# Minibinder Variants Against a Bacterial GNAT Acetyltransferase

The target is a bacterial acetyltransferase of the GNAT family.

Target sequence: MEIIKIDELQLTDAIELIWSTFLQFEAPDYSKEGIQSFKDFINDKKILKTLEFWGAYDNNELKGVVATNDNRKRICCFFVKAQYHRQGIGRRLWEYLLENSLSKIITVNSSPYAVCVYHKFGFTDLDTEQVSDGIRYTAMKYER

Starting binder sequence: VKLEDAVALYIEEVDPKNFGLSEDYKHYMLIYYDKNDKVIEVKQIYSKDPEEIKEYIERIKKQ

Every complex described here is a computed model, and every binding outcome is a prediction rather than a measurement.

## The binder's strands and a connecting loop

Problem 1. Does E12R improve predicted binding to the target?

Solution. No, predicted binding worsens. Glu12, on the binder's first strand, hydrogen-bonds to target Trp19, rests against Trp19 and Leu23, and forms a salt bridge with Lys39. With arginine, no reliable pose emerges, possibly because its positive charge repels that lysine. The starting binder remains the parent sequence.

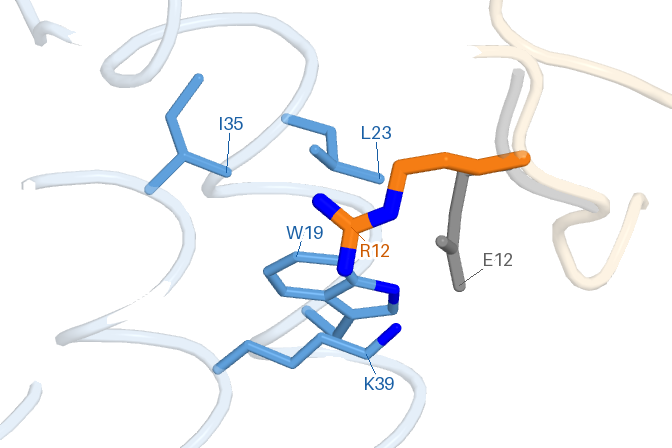
E12R is overlaid on the parent's pose, with the old side chain gray, the new one orange, and target Trp19, Leu23, Ile35 and Lys39 blue. Here and below, any dashes link polar atoms that lie close in one sampled model; some don't hold up in repeat predictions, and the text doesn't count them.

Problem 2. Is it true that F19Y with M29L would leave predicted binding unaffected?

Solution. No, binding is predicted to drop. The binder's loop residue Phe19 lies against target Ser20 and Gln24, while its second-strand Met29 covers target Leu23 and Gln24. The variant cannot be placed confidently, and neither the added hydroxyl nor the branched leucine can be blamed alone.

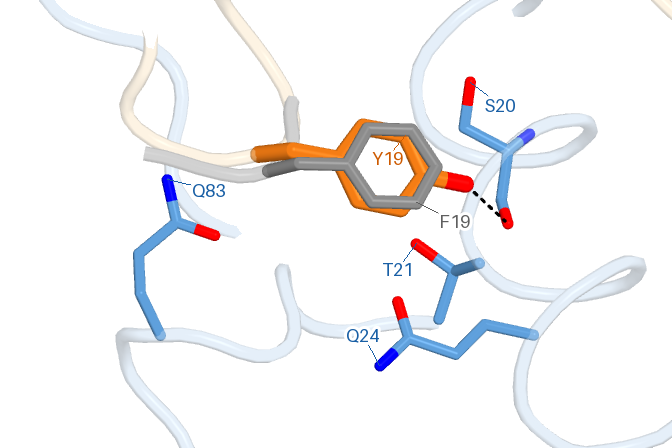
F19Y is shown with target Ser20, Thr21, Gln24 and Gln83.

Problem 3. For modelled binding, is the I31F and Y33E variant an upgrade or a downgrade?

Solution. A predicted downgrade. Ile31 and Tyr33, on the binder's second strand, both meet target Ile35, and the tyrosine also touches target Lys32. Extra bulk or charge may disturb this packing, but the variant's pose is too uncertain to tell.

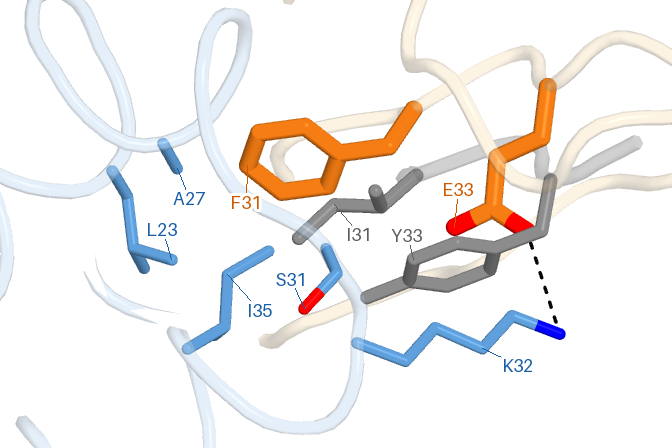
I31F and Y33E appear with target Leu23, Ala27, Lys32 and Ile35.

Problem 4. I am working through a panel of designs and would appreciate your view: are V1N, D15N and K17R together expected to make the binder stick better?

Solution. Yes, predicted binding improves, and this variant becomes the parent sequence. Binder Asp15 sits near the similarly charged target Glu16, whereas Asn15 hydrogen-bonds to it. Binder position 17 keeps its backbone hydrogen bond to target Gln83, and position 1 makes no steady contact in either form. Binder Asp37 gains contact with target Lys32. Relief of repulsion is a plausible cause, although no mutation is isolated.

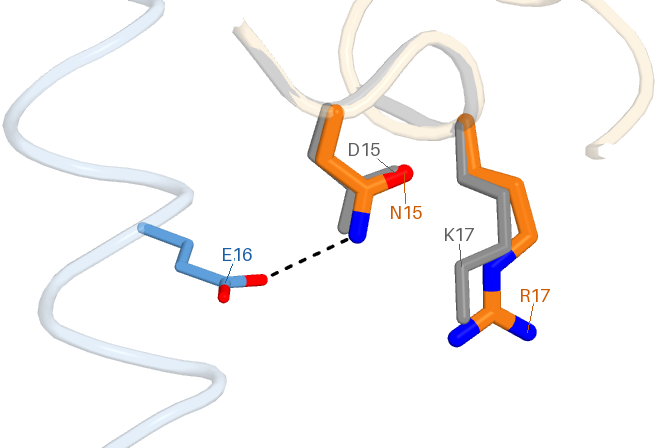
D15N and K17R are drawn with target Glu16.

Problem 5. Does R17Y with F19N compromise predicted binding relative to the parent sequence?

Solution. Yes, the predicted loss is large. In the parent, binder Arg17 has a backbone hydrogen bond to target Gln83, and binder Phe19 covers target Ser20 and Gln24. The variant gives up a positive charge and shortens residue 19, but yields no dependable pose to show which matters.

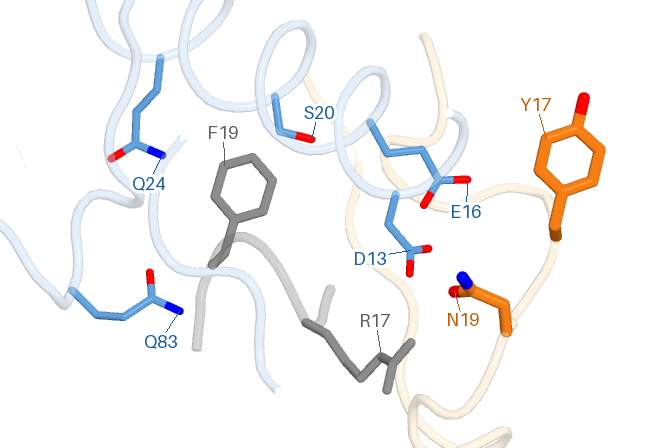
R17Y and F19N are overlaid on the parent's pose beside target Asp13, Ser20, Gln24 and Gln83.

Problem 6. Identify the impact of E12I, I31L and Y33E on computed binding strength.

Solution. Computed binding strength decreases sharply. The mutations remove the acid that pairs with target Lys39, reshape a contact with target Ile35, and replace the ring lying against target Lys32 and Ile35. The complex is left uncertain, and the three effects cannot be separated.

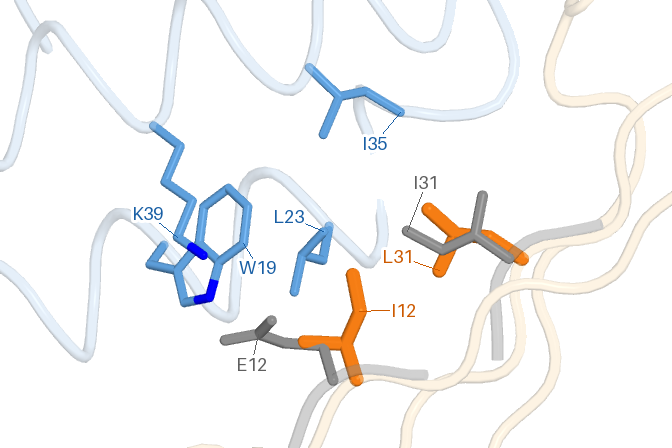
E12I and I31L appear with target Trp19, Leu23, Ile35 and Lys39.

## The binder's contact loops

Problem 7. Does R17K with F19Q improve predicted binding to the target?

Solution. Yes, predicted binding improves, and both mutations enter the parent sequence. Where binder Arg17 has a backbone hydrogen bond to target Gln83, Lys17 forms a salt bridge with target Asp13. Binder Gln19 trades the phenylalanine's packing for a hydrogen bond to target Gln24. Polar partners appear to suit this polar stretch of helix, though neither mutation earns the credit alone. Elsewhere, binder Val14 gains contact with target Ser20, while binder Tyr10 loses its hydrogen bond to target Lys39 and binder Ile31 loses its packing against target Ile35.

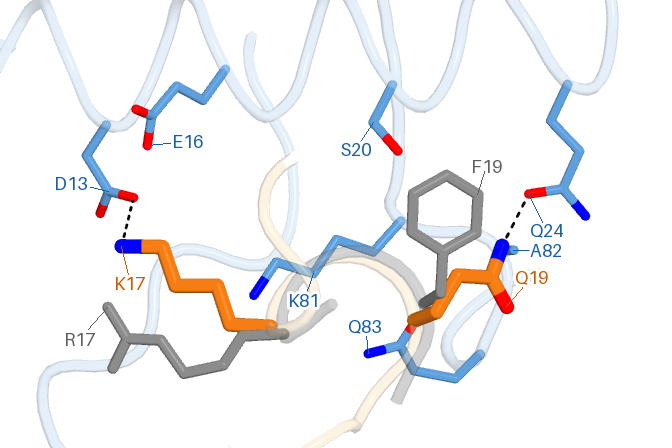
R17K and F19Q are shown with target Asp13, Ser20, Gln24 and Gln83.

Problem 8. Is it true that N15K, G20T and V39L would leave predicted binding unaffected?

Solution. No, predicted binding drops steeply. In the parent, binder Asn15 hydrogen-bonds to target Glu16, and binder Gly20 grazes target Gln83. Binder Val39 nestles against target Ala27 and Pro28 and shares a backbone hydrogen bond with target Tyr30. Either loop could be disturbed, but no trustworthy pose identifies the cause.

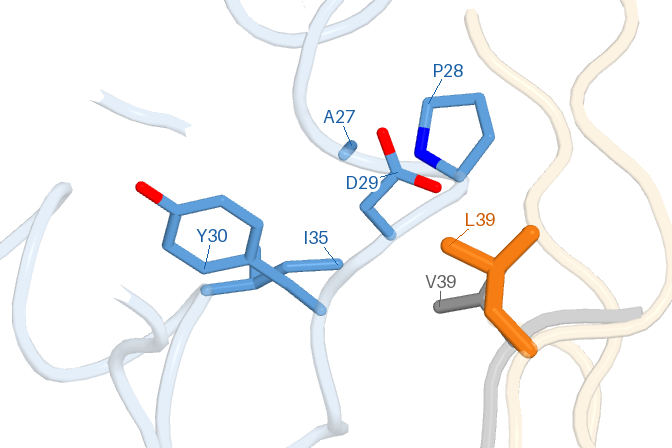
V39L is overlaid on the parent's pose beside target Ala27, Pro28, Tyr30 and Ile35.

Problem 9. For modelled binding, is the N15V variant an upgrade or a downgrade?

Solution. A large predicted downgrade. Binder Asn15 both touches and hydrogen-bonds to target Glu16. Valine's side chain cannot donate that bond, and its branching may strain the loop. Both reasons are inferences, since the variant has no reliable placement.

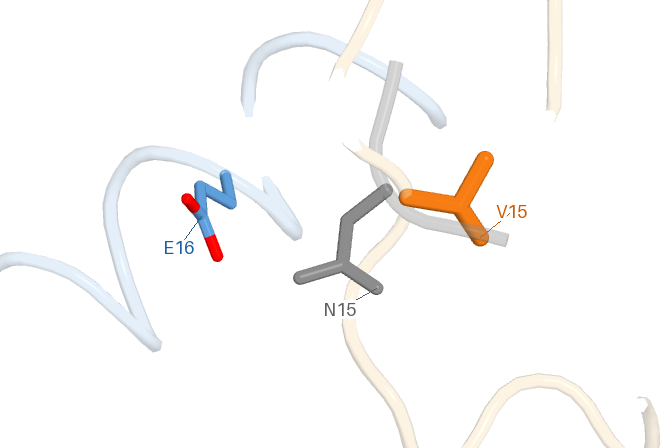
N15V is overlaid on the parent's pose beside target Glu16.

## The surface around target Leu23, Pro28 and Ile35

Problem 10. I would value your view on this design: is I31K expected to make the binder stick better?

Solution. No, predicted binding becomes much worse. Binder Ile31 only brushes target Leu23 and Ile35, yet the lysine variant finds no convincing pose. Placing a charge beside these hydrophobic residues is probably costly, even where the original contact is light.

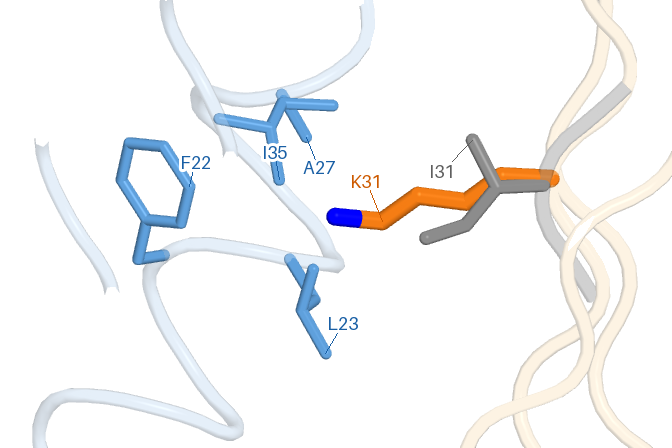
I31K is overlaid on the parent's pose near target Phe22, Leu23, Ala27 and Ile35.

Problem 11. Does Y10Q compromise predicted binding relative to the parent sequence?

Solution. No, it is a large predicted improvement, and Y10Q joins the parent sequence. Tyr10, on the binder's first strand, has no steady target contact at this stage, and Gln10 only skims target Ile35. These contacts do not explain the gain.

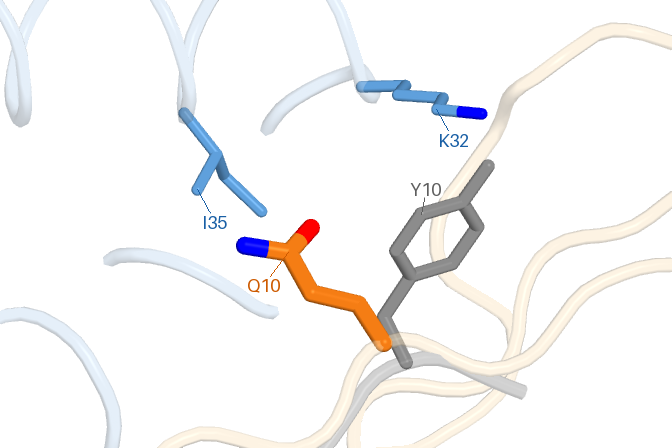
Y10Q is shown with target Lys32 and Ile35.

Problem 12. Identify the impact of M29H with Y33E on computed binding strength.

Solution. Computed binding strength decreases greatly. Binder Met29 rests on target Leu23, and binder Tyr33 on target Lys32 and Ile35. The more polar replacements may suit these carbon-rich surfaces poorly, though the pose is unresolved. Every round containing Y33E fares worse, but none tests it alone.

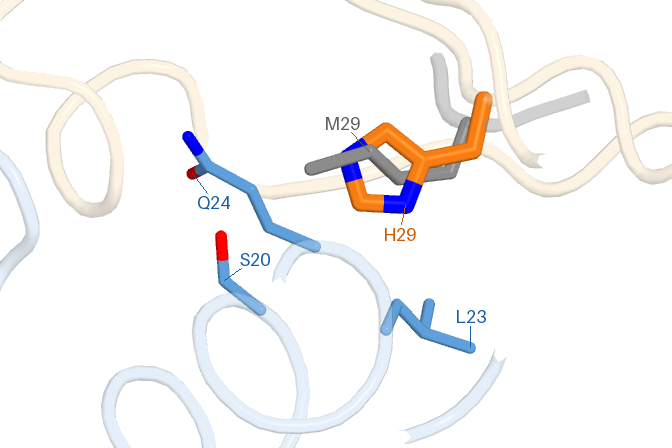
M29H is overlaid on the parent's pose near target Ser20, Leu23 and Gln24.

Problem 13. Does E12V with V39I improve predicted binding to the target?

Solution. No, predicted binding is far worse. Binder Val12 retains contact with target Trp19 and Leu23 but loses the salt bridge to target Lys39. Binder Ile39 still meets target Ala27 and Pro28 and also reaches Tyr30 and Ile35, yet its backbone hydrogen bond with Tyr30 disappears. Binder Tyr33 also loses contact with target Ile35. The larger isoleucine may be pushing its loop out of position.

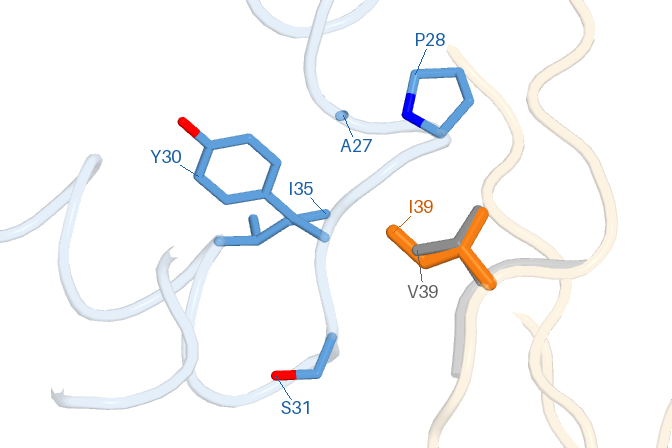
V39I appears with target Ala27, Pro28, Tyr30 and Ile35.

Problem 14. Is it true that K17Y, V42N and Q44E would leave predicted binding unaffected?

Solution. No, predicted binding falls heavily. Binder position 17 exchanges its salt bridge with target Asp13 and backbone hydrogen bond to Gln83, both present in this parent, for contact with target Glu61. On the binder's third strand, Asn42 keeps valine's contact with target Pro28 and adds hydrogen bonds to the backbone of target Leu23 and Gln24. Binder position 44 loses its faint contact with Gln24, and binder Val39 loses its backbone bond with target Tyr30. The new interactions apparently fail to compensate.

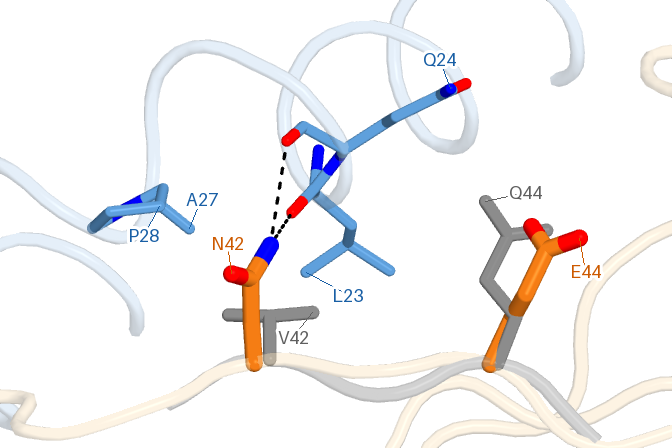
V42N and Q44E are drawn with target Leu23, Gln24, Ala27 and Pro28.

## The flanking loops and central strands

Problem 15. For modelled binding, is the G20N, I31M and D37Y variant an upgrade or a downgrade?

Solution. A severe predicted downgrade. Binder Gly20 lightly touches target Gln83, as binder Ile31 does target Leu23 and Ile35. Binder Asp37 lies against target Lys32, with a hydrogen bond between their backbones. Altered loop shapes could be responsible, but the variant gives no clear pose to check.

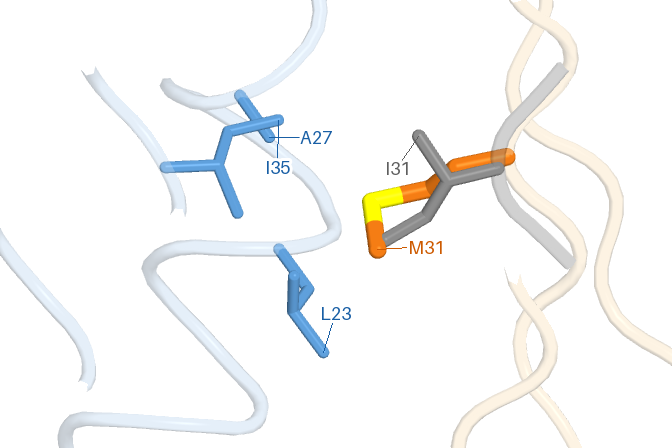
I31M is overlaid on the parent's pose beside target Leu23, Ala27 and Ile35.

Problem 16. I would appreciate your opinion here: are Q19F and V42W expected to make the binder stick better?

Solution. No, predicted binding is much weaker. Binder Phe19 covers target Ser20 and Gln24 in place of glutamine's hydrogen bond to Gln24. Binder Trp42 keeps the contact with target Pro28 and adds a hydrogen bond to the Gln24 backbone. However, binder Val14 leaves target Ser20, and binder Val39 loses its backbone bond with target Tyr30. The added bulk may shift how the binder sits.

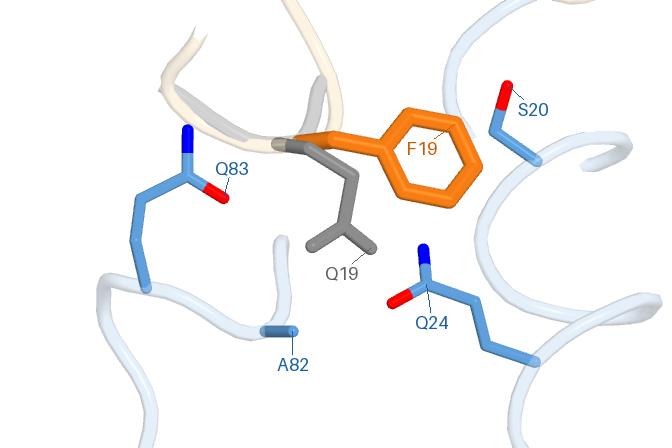
Q19F is shown with target Ser20, Gln24, Ala82 and Gln83.

Problem 17. Does E12V compromise predicted binding relative to the parent sequence?

Solution. No, predicted binding roughly matches that of the parent, which keeps Glu12. Valine preserves the packing against target Trp19 and Leu23, so the lost salt bridge to Lys39 appears dispensable. Binder Ile31 and Val39 gain packing with target Ile35 and Tyr30, respectively, and the hydrogen bond to target Gln24 passes from binder Gln19 to Gln44. This result implicates V39I in the loss in round 13, at least alongside Val12.

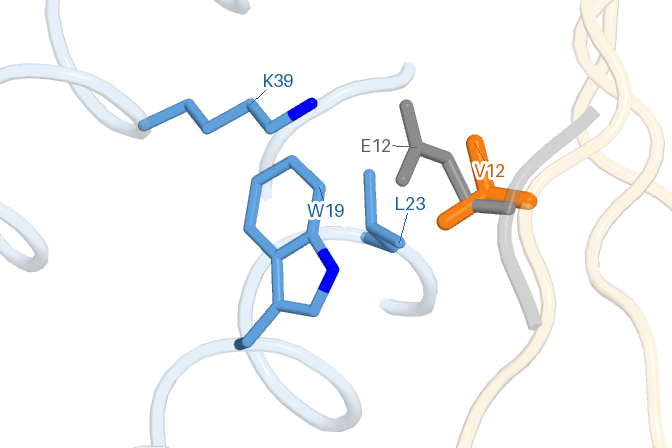
E12V appears with target Trp19, Leu23 and Lys39.

Problem 18. Identify the impact of K17E, N18T and I31Y on computed binding strength.

Solution. Computed binding strength decreases steeply. Glutamate replaces the lysine paired with target Asp13, inviting repulsion. Threonine replaces binder Asn18, which hydrogen-bonds to the backbone of target Glu16 and contacts target Leu17, Ser20 and Lys81. Tyrosine adds bulk near target Leu23 and Ile35. With no reliable pose, any of the three could contribute.

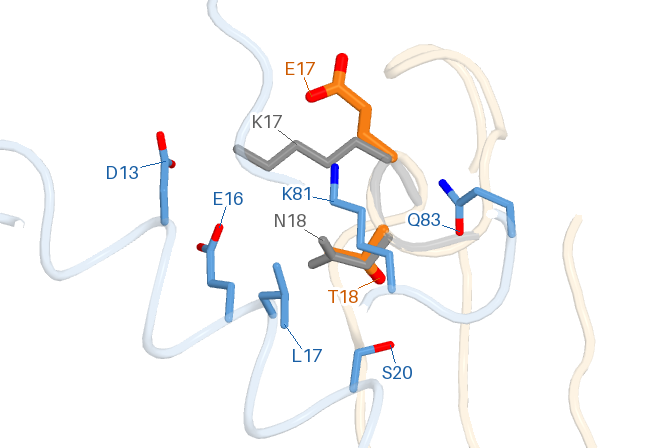
K17E and N18T are overlaid on the parent's pose near target Asp13, Glu16, Ser20 and Lys81.

## The whole interface

The best design comes from round 11 and is predicted to bind far better than the start, with a confidently modelled interface. It carries V1N, Y10Q, D15N and F19Q, with position 17 back at its original lysine.

Final binder sequence: NKLEDAVALQIEEVNPKNQGLSEDYKHYMLIYYDKNDKVIEVKQIYSKDPEEIKEYIERIKKQ

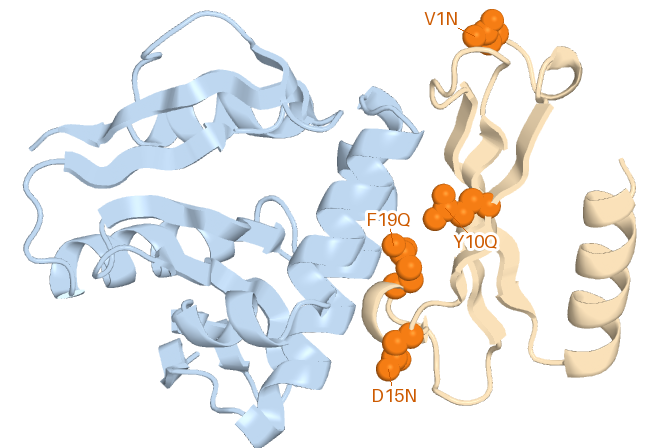
The final complex shows the target in pale blue and the binder in pale orange, with side chains that differ from the start as orange spheres.

In the binder's loop after the first strand, the predictions favor polar partners: Asn15 for target Glu16, Lys17 for target Asp13, Asn18 for the Glu16 backbone, and Gln19 for target Gln24. Of these, only position 15 is tested alone.

On the binder's strands, they favor packing against the target's hydrophobic patch: glutamate or valine at position 12 against Trp19 and Leu23, Met29 against Leu23, Tyr33 against Lys32 and Ile35, and a compact Val42 against Pro28. Isoleucine remains the preferred residue at binder position 31. Glutamine is strongly favored over tyrosine at position 10, for reasons the contacts leave open.

In the binder's other contact loop, they favor Asp37 and Val39, whose backbones pair with target Lys32 and Tyr30. They disfavor a positive charge at binder position 12 or 31, valine at 15 and, on the evidence of combined mutations, larger side chains at 39 or 42. Variants that add contacts while losing the backbone bond to target Tyr30 are predicted to bind far worse.